Engineer: A helix-borne tryptophan stands out at this site on the lipid asymmetry maintenance protein MlaB, from Enterobacterales.

The target is: MSDALRWECQPPLLTLHGDLDRETLLPVWDARKTLLAGVTRLDVSGLARVDSSGLALLVHLRQEASQQGASLTVEGITDRLSTLIALYNLQDIIPANTDAVSVSQ

The starting minibinder is: SNNNKRVEVEVTVLPDGLGFLIVDIYENGEKIGGLILPFYESDYPINIKYLSKEQYKAIKKEFKKAMKKLPKKRAKILRKYLKELKKIADQ

Predicted starting complex, target first:
Amino acid sequence: MSDALRWECQPPLLTLHGDLDRETLLPVWDARKTLLAGVTRLDVSGLARVDSSGLALLVHLRQEASQQGASLTVEGITDRLSTLIALYNLQDIIPANTDAVSVSQ
Amino acid sequence: SNNNKRVEVEVTVLPDGLGFLIVDIYENGEKIGGLILPFYESDYPINIKYLSKEQYKAIKKEFKKAMKKLPKKRAKILRKYLKELKKIADQ
């Protein structure tokens, strides 16, 4: 069974918990404008599971924040989520690690 | 046969008319990569460096199905994606 998606909104930080997948993403999507108000940091370290639909949702949240004039930084990207980001070639849109080491490729 | 590479396309439409296509590419039954393509804006880069003509044909078939379900403006975005994917496949 998928764990329920939950969040804590304490601007400038939004934290996600549980599973972010095809079955759980709609409440966050429906509330996106309220959730992102004043938010510049999205903490995903509490996500136990992210599927391809959940990843698409994260991409759209970054795009939504940009349309509101904010730069949304995604933090706490696990190795598993980083692998998924690479599978879909989304590293330029959701950088998996901002420590700058991977840029020297 | 020629089926060691397989493509699946999933269309998701969200309540605000927002949506995306998830293109999954399989090799020997294993997902090796893919694309996530929004169909309300066409600004996402297509970073796939290689696409076989067989894979392109499979993607085109599924995009045509998706385009039949979509308003004209969004179907136009998918046609733009197809043109870019064709260029990659023709390399």

Analyst: Every structure and binding outcome here is predicted, not measured.

Engineer: What does G19L+F20M+G34S+N47T do? Binder G19 grazes target H60, and binder F20 rests against target S53, A56 and H60. Binder G34 and N47 hydrogen-bond to the target backbone at L87 and N89, respectively.

Analyst: It is expected to reduce affinity greatly, and no reliable pose emerges. Lost aromatic packing or disturbed backbone pairing could be responsible, but the mutations cannot be separated.

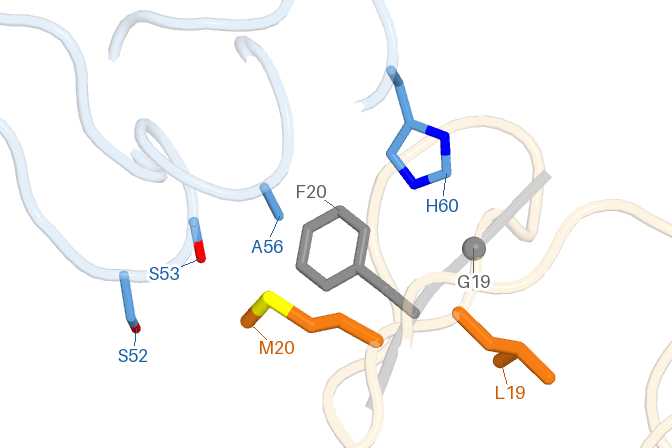
F20M and G19L near target S52, S53, A56 and H60, with old side chains gray, new ones orange and target residues blue. Each close-up shows one of several predicted models, with close polar atoms joined by dashes; a bond that most other predictions lack is treated as absent in the text.

Engineer: And D16E? The loop aspartate forms a salt bridge with target R32.

Analyst: That is expected to enhance affinity and becomes the working design. The glutamate has no stable contact, so the benefit may come from resettling elsewhere: binder L14, L18 and F20 gain target S53, L25 and V59, respectively. Some contacts disappear, including binder E10's salt bridge to target R22.

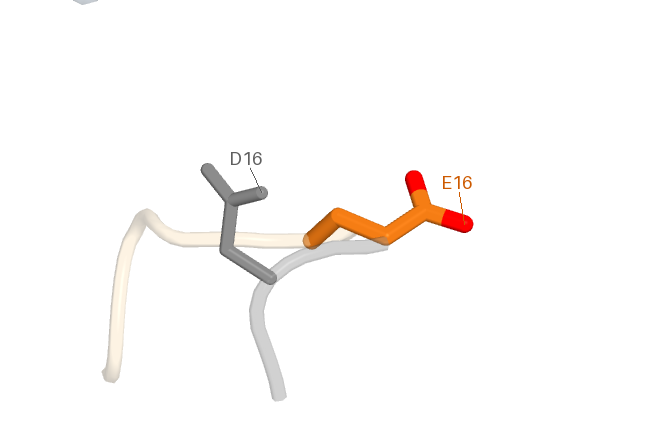
D16E, with the old binder overlaid on the new pose.

Engineer: What about D24M, where the second strand hydrogen-bonds to target Y88?

Analyst: Predicted affinity holds level, so aspartate stays. Methionine lies against target L87 and Y88, perhaps offsetting the hydrogen bonds that binder D24 and K31 no longer make to that tyrosine.

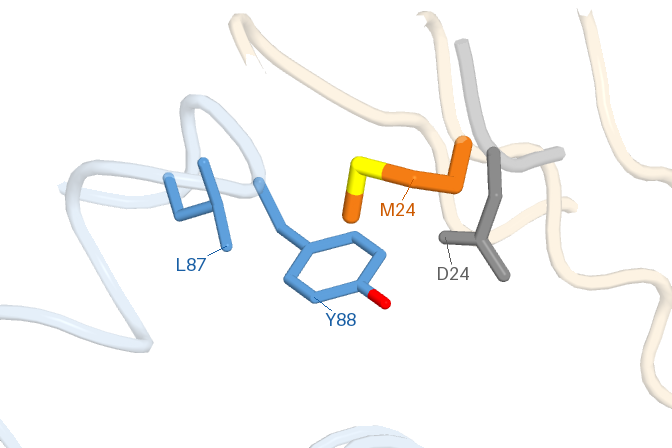
D24M beside target L87 and Y88.

Engineer: On that strand, F20Y alters a ring touching target A56, V59 and H60. What follows?

Analyst: Enhanced affinity is expected, and the mutation is kept. Tyrosine retains target A56 and H60. Its hydroxyl may suit the polar histidine while the ring still covers the alanine.

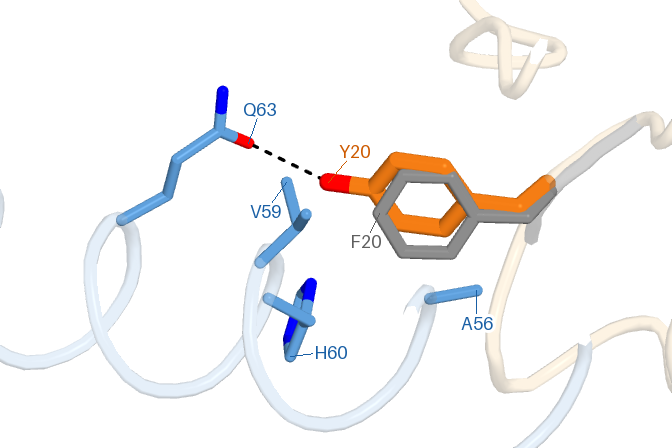
F20Y among target A56, V59, H60 and Q63.

Engineer: How does Y44I fare? This loop tyrosine leans on target I93.

Analyst: Affinity is expected to stay similar, so tyrosine remains. Isoleucine meets target Q63 instead, apparently an even trade.

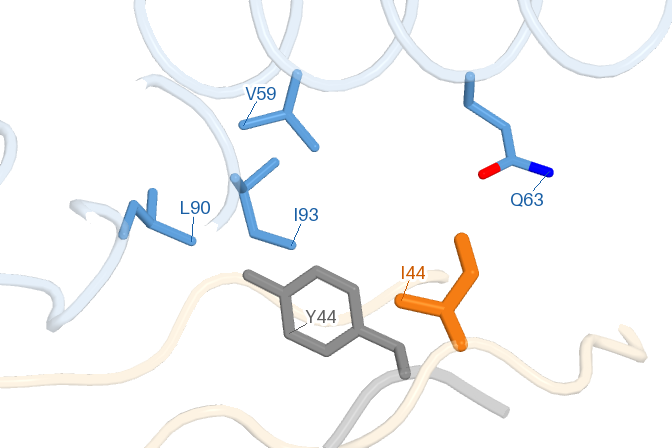
Y44I near target V59, Q63, L90 and I93.

Engineer: And L18D, at a loop leucine resting on target W29?

Analyst: This variant is expected to reduce affinity and is dropped. Aspartate hardly reaches the tryptophan, and a short, charged side chain is probably a poor cover for that broad ring.

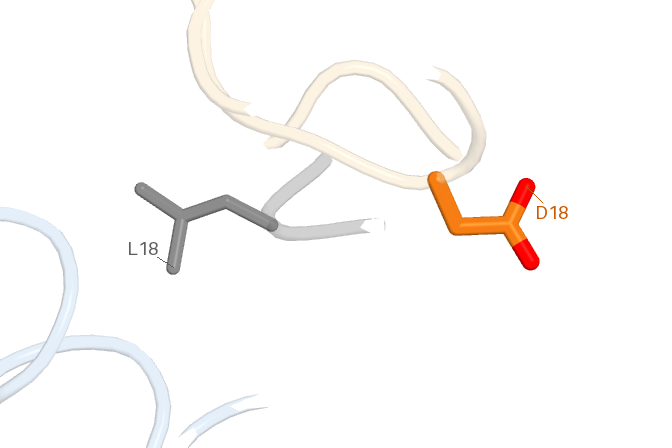
L18D, with the old binder overlaid on the new pose.

Engineer: Y44G removes the side chain touching target I93. Does that matter?

Analyst: Little change in affinity is predicted, and the working design stands. Glycine makes no lasting contact, while binder K31 picks up target L87. The ring seems dispensable here.

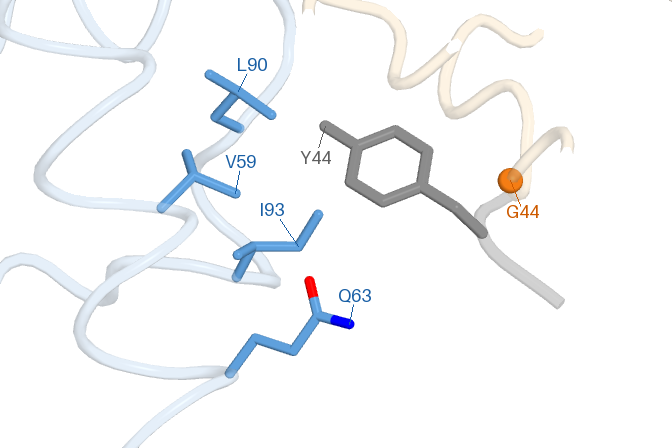
Y44G near target V59, Q63, L90 and I93.

Engineer: What of I32V, where the third strand just brushes target L87?

Analyst: Expected affinity is about the same, so isoleucine stays. Valine is equally peripheral, which probably explains the indifference.

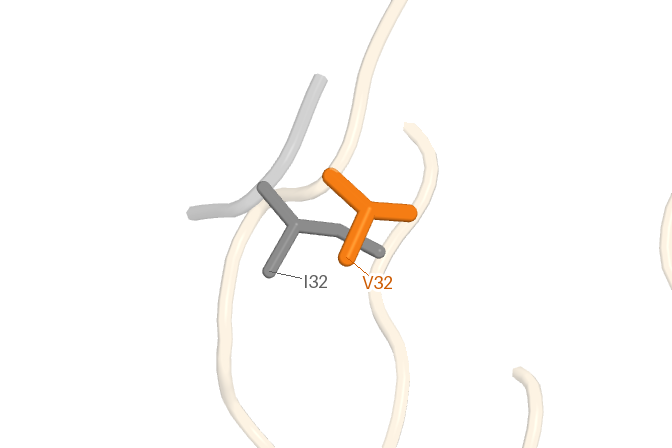
The binder around I32V.

Engineer: And I22N+I36R? These strand isoleucines both contact target S52 and Y88, and the latter also meets target L55, A56 and L90.

Analyst: A large reduction in affinity is expected, and the pair is rejected. No dependable pose is found. Polar or charged groups are probably costly to bury in this largely hydrophobic patch, though neither mutation is isolated.

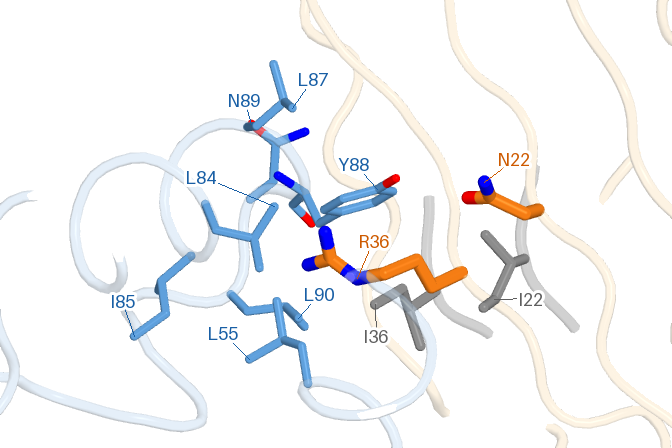
I36R and I22N overlaid on the earlier pose, near target L55, L87, Y88 and L90.

Engineer: G17N adds a side chain where the loop skims target W29. What happens?

Analyst: It is expected to leave affinity much as it is, and is not kept. Asparagine lies against the tryptophan and adds a backbone hydrogen bond to it. The contacts don't explain the lack of benefit.

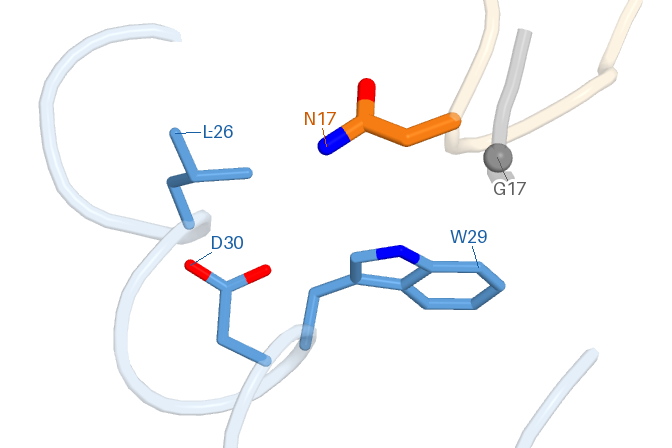
G17N beside target L26, W29 and D30.

Engineer: What about D24F, at the aspartate hydrogen-bonded to target Y88?

Analyst: It is expected to reduce affinity sharply, so aspartate remains. The binder has no convincing placement. Since methionine is tolerated, the rigid ring's bulk is a likelier cause than the lost hydrogen bond alone.

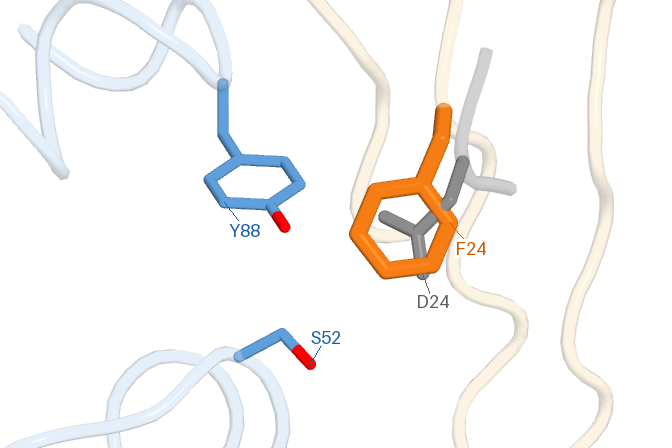
D24F beside target S52 and Y88.

Engineer: And Y44F, taking the hydroxyl off the ring against target I93?

Analyst: The prediction is enhanced affinity, and it joins the working design. Phenylalanine touches target V59 as well as I93, plausibly fitting those nonpolar side chains better in this setting.

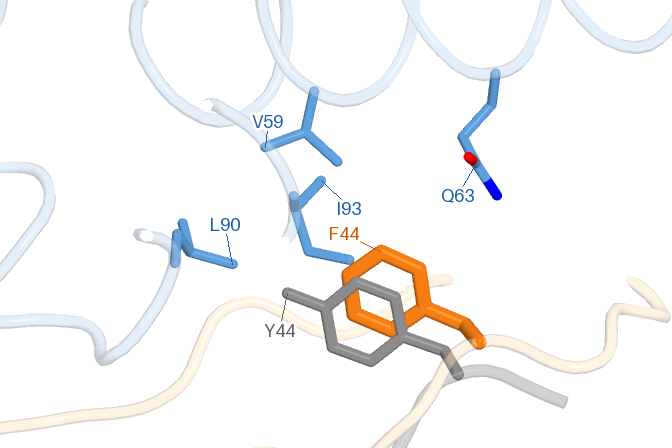
Y44F near target V59, Q63, L90 and I93.

Engineer: How about G17P+L18V+F39L+F44Y? Binder G17 grazes target W29 and binder L18 rests on it. Binder F39 has no regular partner, while binder F44 meets target V59 and I93.

Analyst: Together they are expected to enhance affinity, and all carry forward. Proline contacts target L26 and W29, valine keeps the tryptophan, leucine remains unengaged, and tyrosine reaches target V59, Q63 and I93. Proline may stiffen the loop while adding packing, but no single mutation earns the credit, including the restored tyrosine.

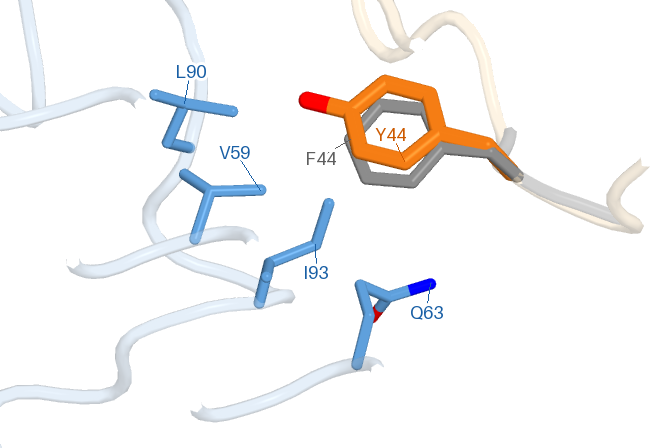
F44Y near target V59, Q63, L90 and I93.

Engineer: And V13W+Y44M? The first-strand valine scarcely meets target R22, and the tyrosine has the contacts you just described.

Analyst: This pair is expected to enhance affinity and is adopted. The new tryptophan makes a backbone hydrogen bond to target R22, and methionine sits against target V59. Binder K31 gains target L87, while binder P17 loses target L26 and binder Y40 stops packing against target H60. The new bond may help, but the contributions are entangled.

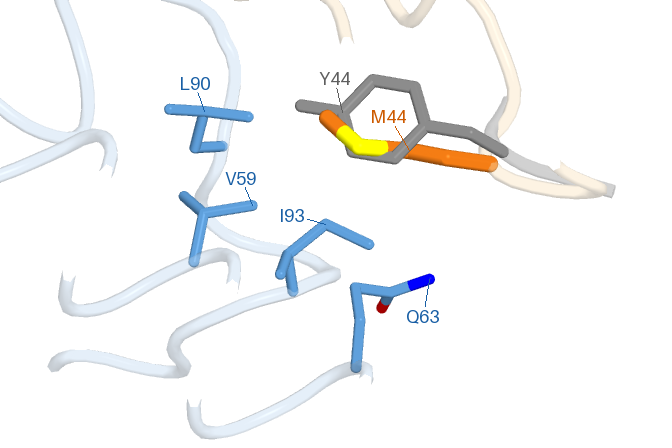
Y44M near target V59, Q63, L90 and I93.

Engineer: What does V18I+S42T do? In the loops, valine contacts target W29 and serine brushes target Q63.

Analyst: No real shift in affinity is expected, so neither is retained. Isoleucine keeps the tryptophan contact, and threonine hydrogen-bonds to the glutamine, perhaps merely replacing a bond to water.

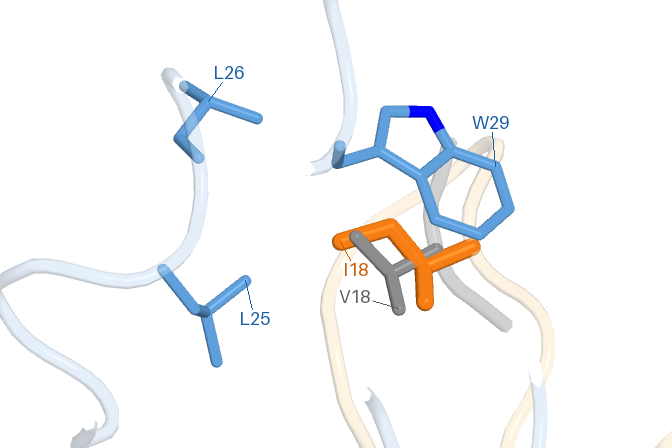
V18I beside target L25, L26 and W29.

Engineer: Consider L14Y+V18W+I22F+Y40D. On the target, the leucine touches L25 and S53, the valine W29, and the isoleucine S52 and S53, while the tyrosine hydrogen-bonds to H60.

Analyst: Strongly reduced affinity is expected, leaving the working design unchanged. Binder Y14 moves to target R22, and binder W18 spreads across target L25, W29, A56, L57 and H60. Phenylalanine keeps the serines, aspartate finds no stable partner, and binder W13 loses its hydrogen bond. The added bulk may shift the binder, though the cause isn't isolated.

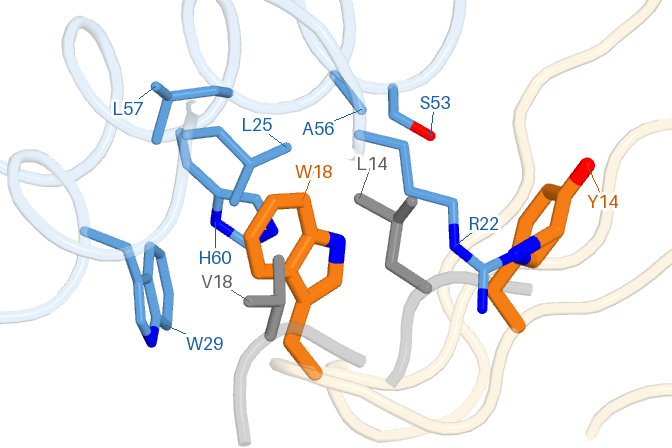
V18W and L14Y among target R22, L25, W29, L57 and H60.

Engineer: And K31R, where the third strand lies against target L87?

Analyst: Predicted affinity is essentially unchanged, so lysine stays. Arginine keeps that contact and hydrogen-bonds to target Y88. Binder L14 gains target R22, but binder N47 loses its packing with target N89, so the effects may cancel.

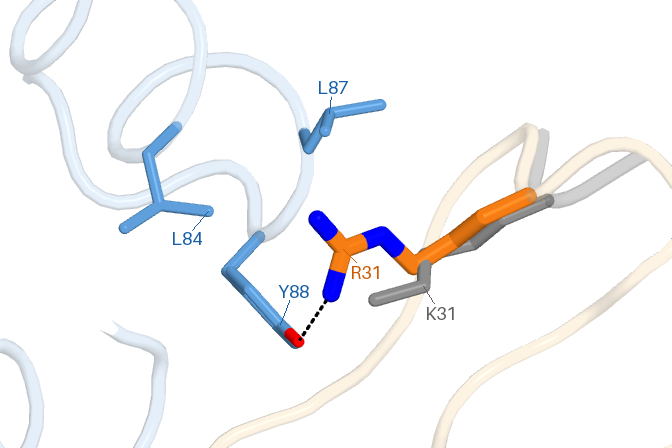
K31R beside target L84, L87 and Y88.

Engineer: What about L14Y+V18I? Again, the leucine sits against target L25 and S53, and the valine against target W29.

Analyst: This variant is expected to reduce affinity greatly and is set aside. Tyrosine shifts to target R22, isoleucine contacts target L25, W29, L57 and H60, and binder W13 again loses its hydrogen bond. Because V18I is tolerated alongside S42T, L14Y is the likelier cause, perhaps through poor fit, although it never appears alone.

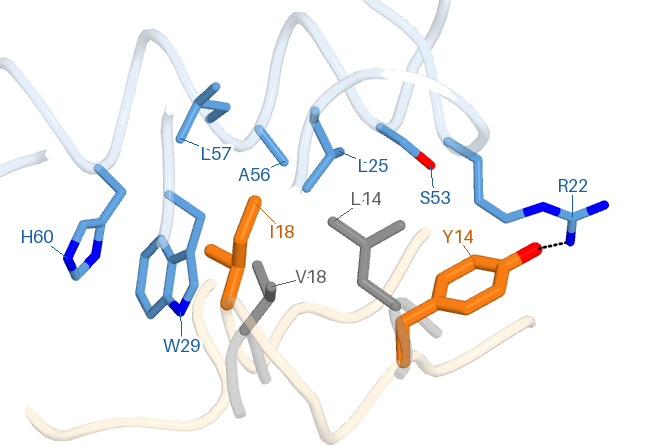
L14Y and V18I among target R22, L25, W29, S53 and H60.

Engineer: Which design ranks highest overall?

Analyst: The one carrying V13W+D16E+G17P+L18V+F20Y+F39L+Y44M. That combination is expected to enhance affinity greatly over the start, and its interface is confidently predicted.

Its sequence is: SNNNKRVEVEVTWLPEPVGYLIVDIYENGEKIGGLILPLYESDMPINIKYLSKEQYKAIKKEFKKAMKKLPKKRAKILRKYLKELKKIADQ

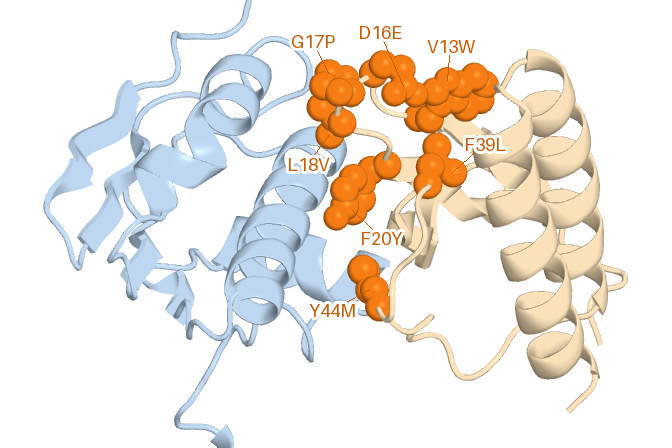
The final complex, with the target pale blue, the binder pale orange and side chains that differ from the start as orange spheres.

Engineer: So what does MlaB want from a binder?

Analyst: The predictions favor a hydrophobic strand face edged with hydrogen bonds. Binder I36 covers target L55, A56, Y88 and L90, binder I22 meets target S52 and S53, and binder G34 pairs with the backbone of target L87. Tyrosine is preferred at binder position 20, where in the final design it joins binder Y40 in hydrogen-bonding to target H60.

Around target W29, they favor compact nonpolar residues such as binder P17 and V18, with binder L14 against target L25 and S53. Glutamate is preferred to aspartate at binder position 16 despite lacking a stable contact. Binder position 44 accepts many side chains, and extra peripheral hydrogen bonds bring little predicted gain.

They disfavor aspartate at binder position 18 and phenylalanine at 24. Less certainly, because the mutations come in groups, they also argue against tyrosine at 14 and polar or charged replacements at 22 and 36.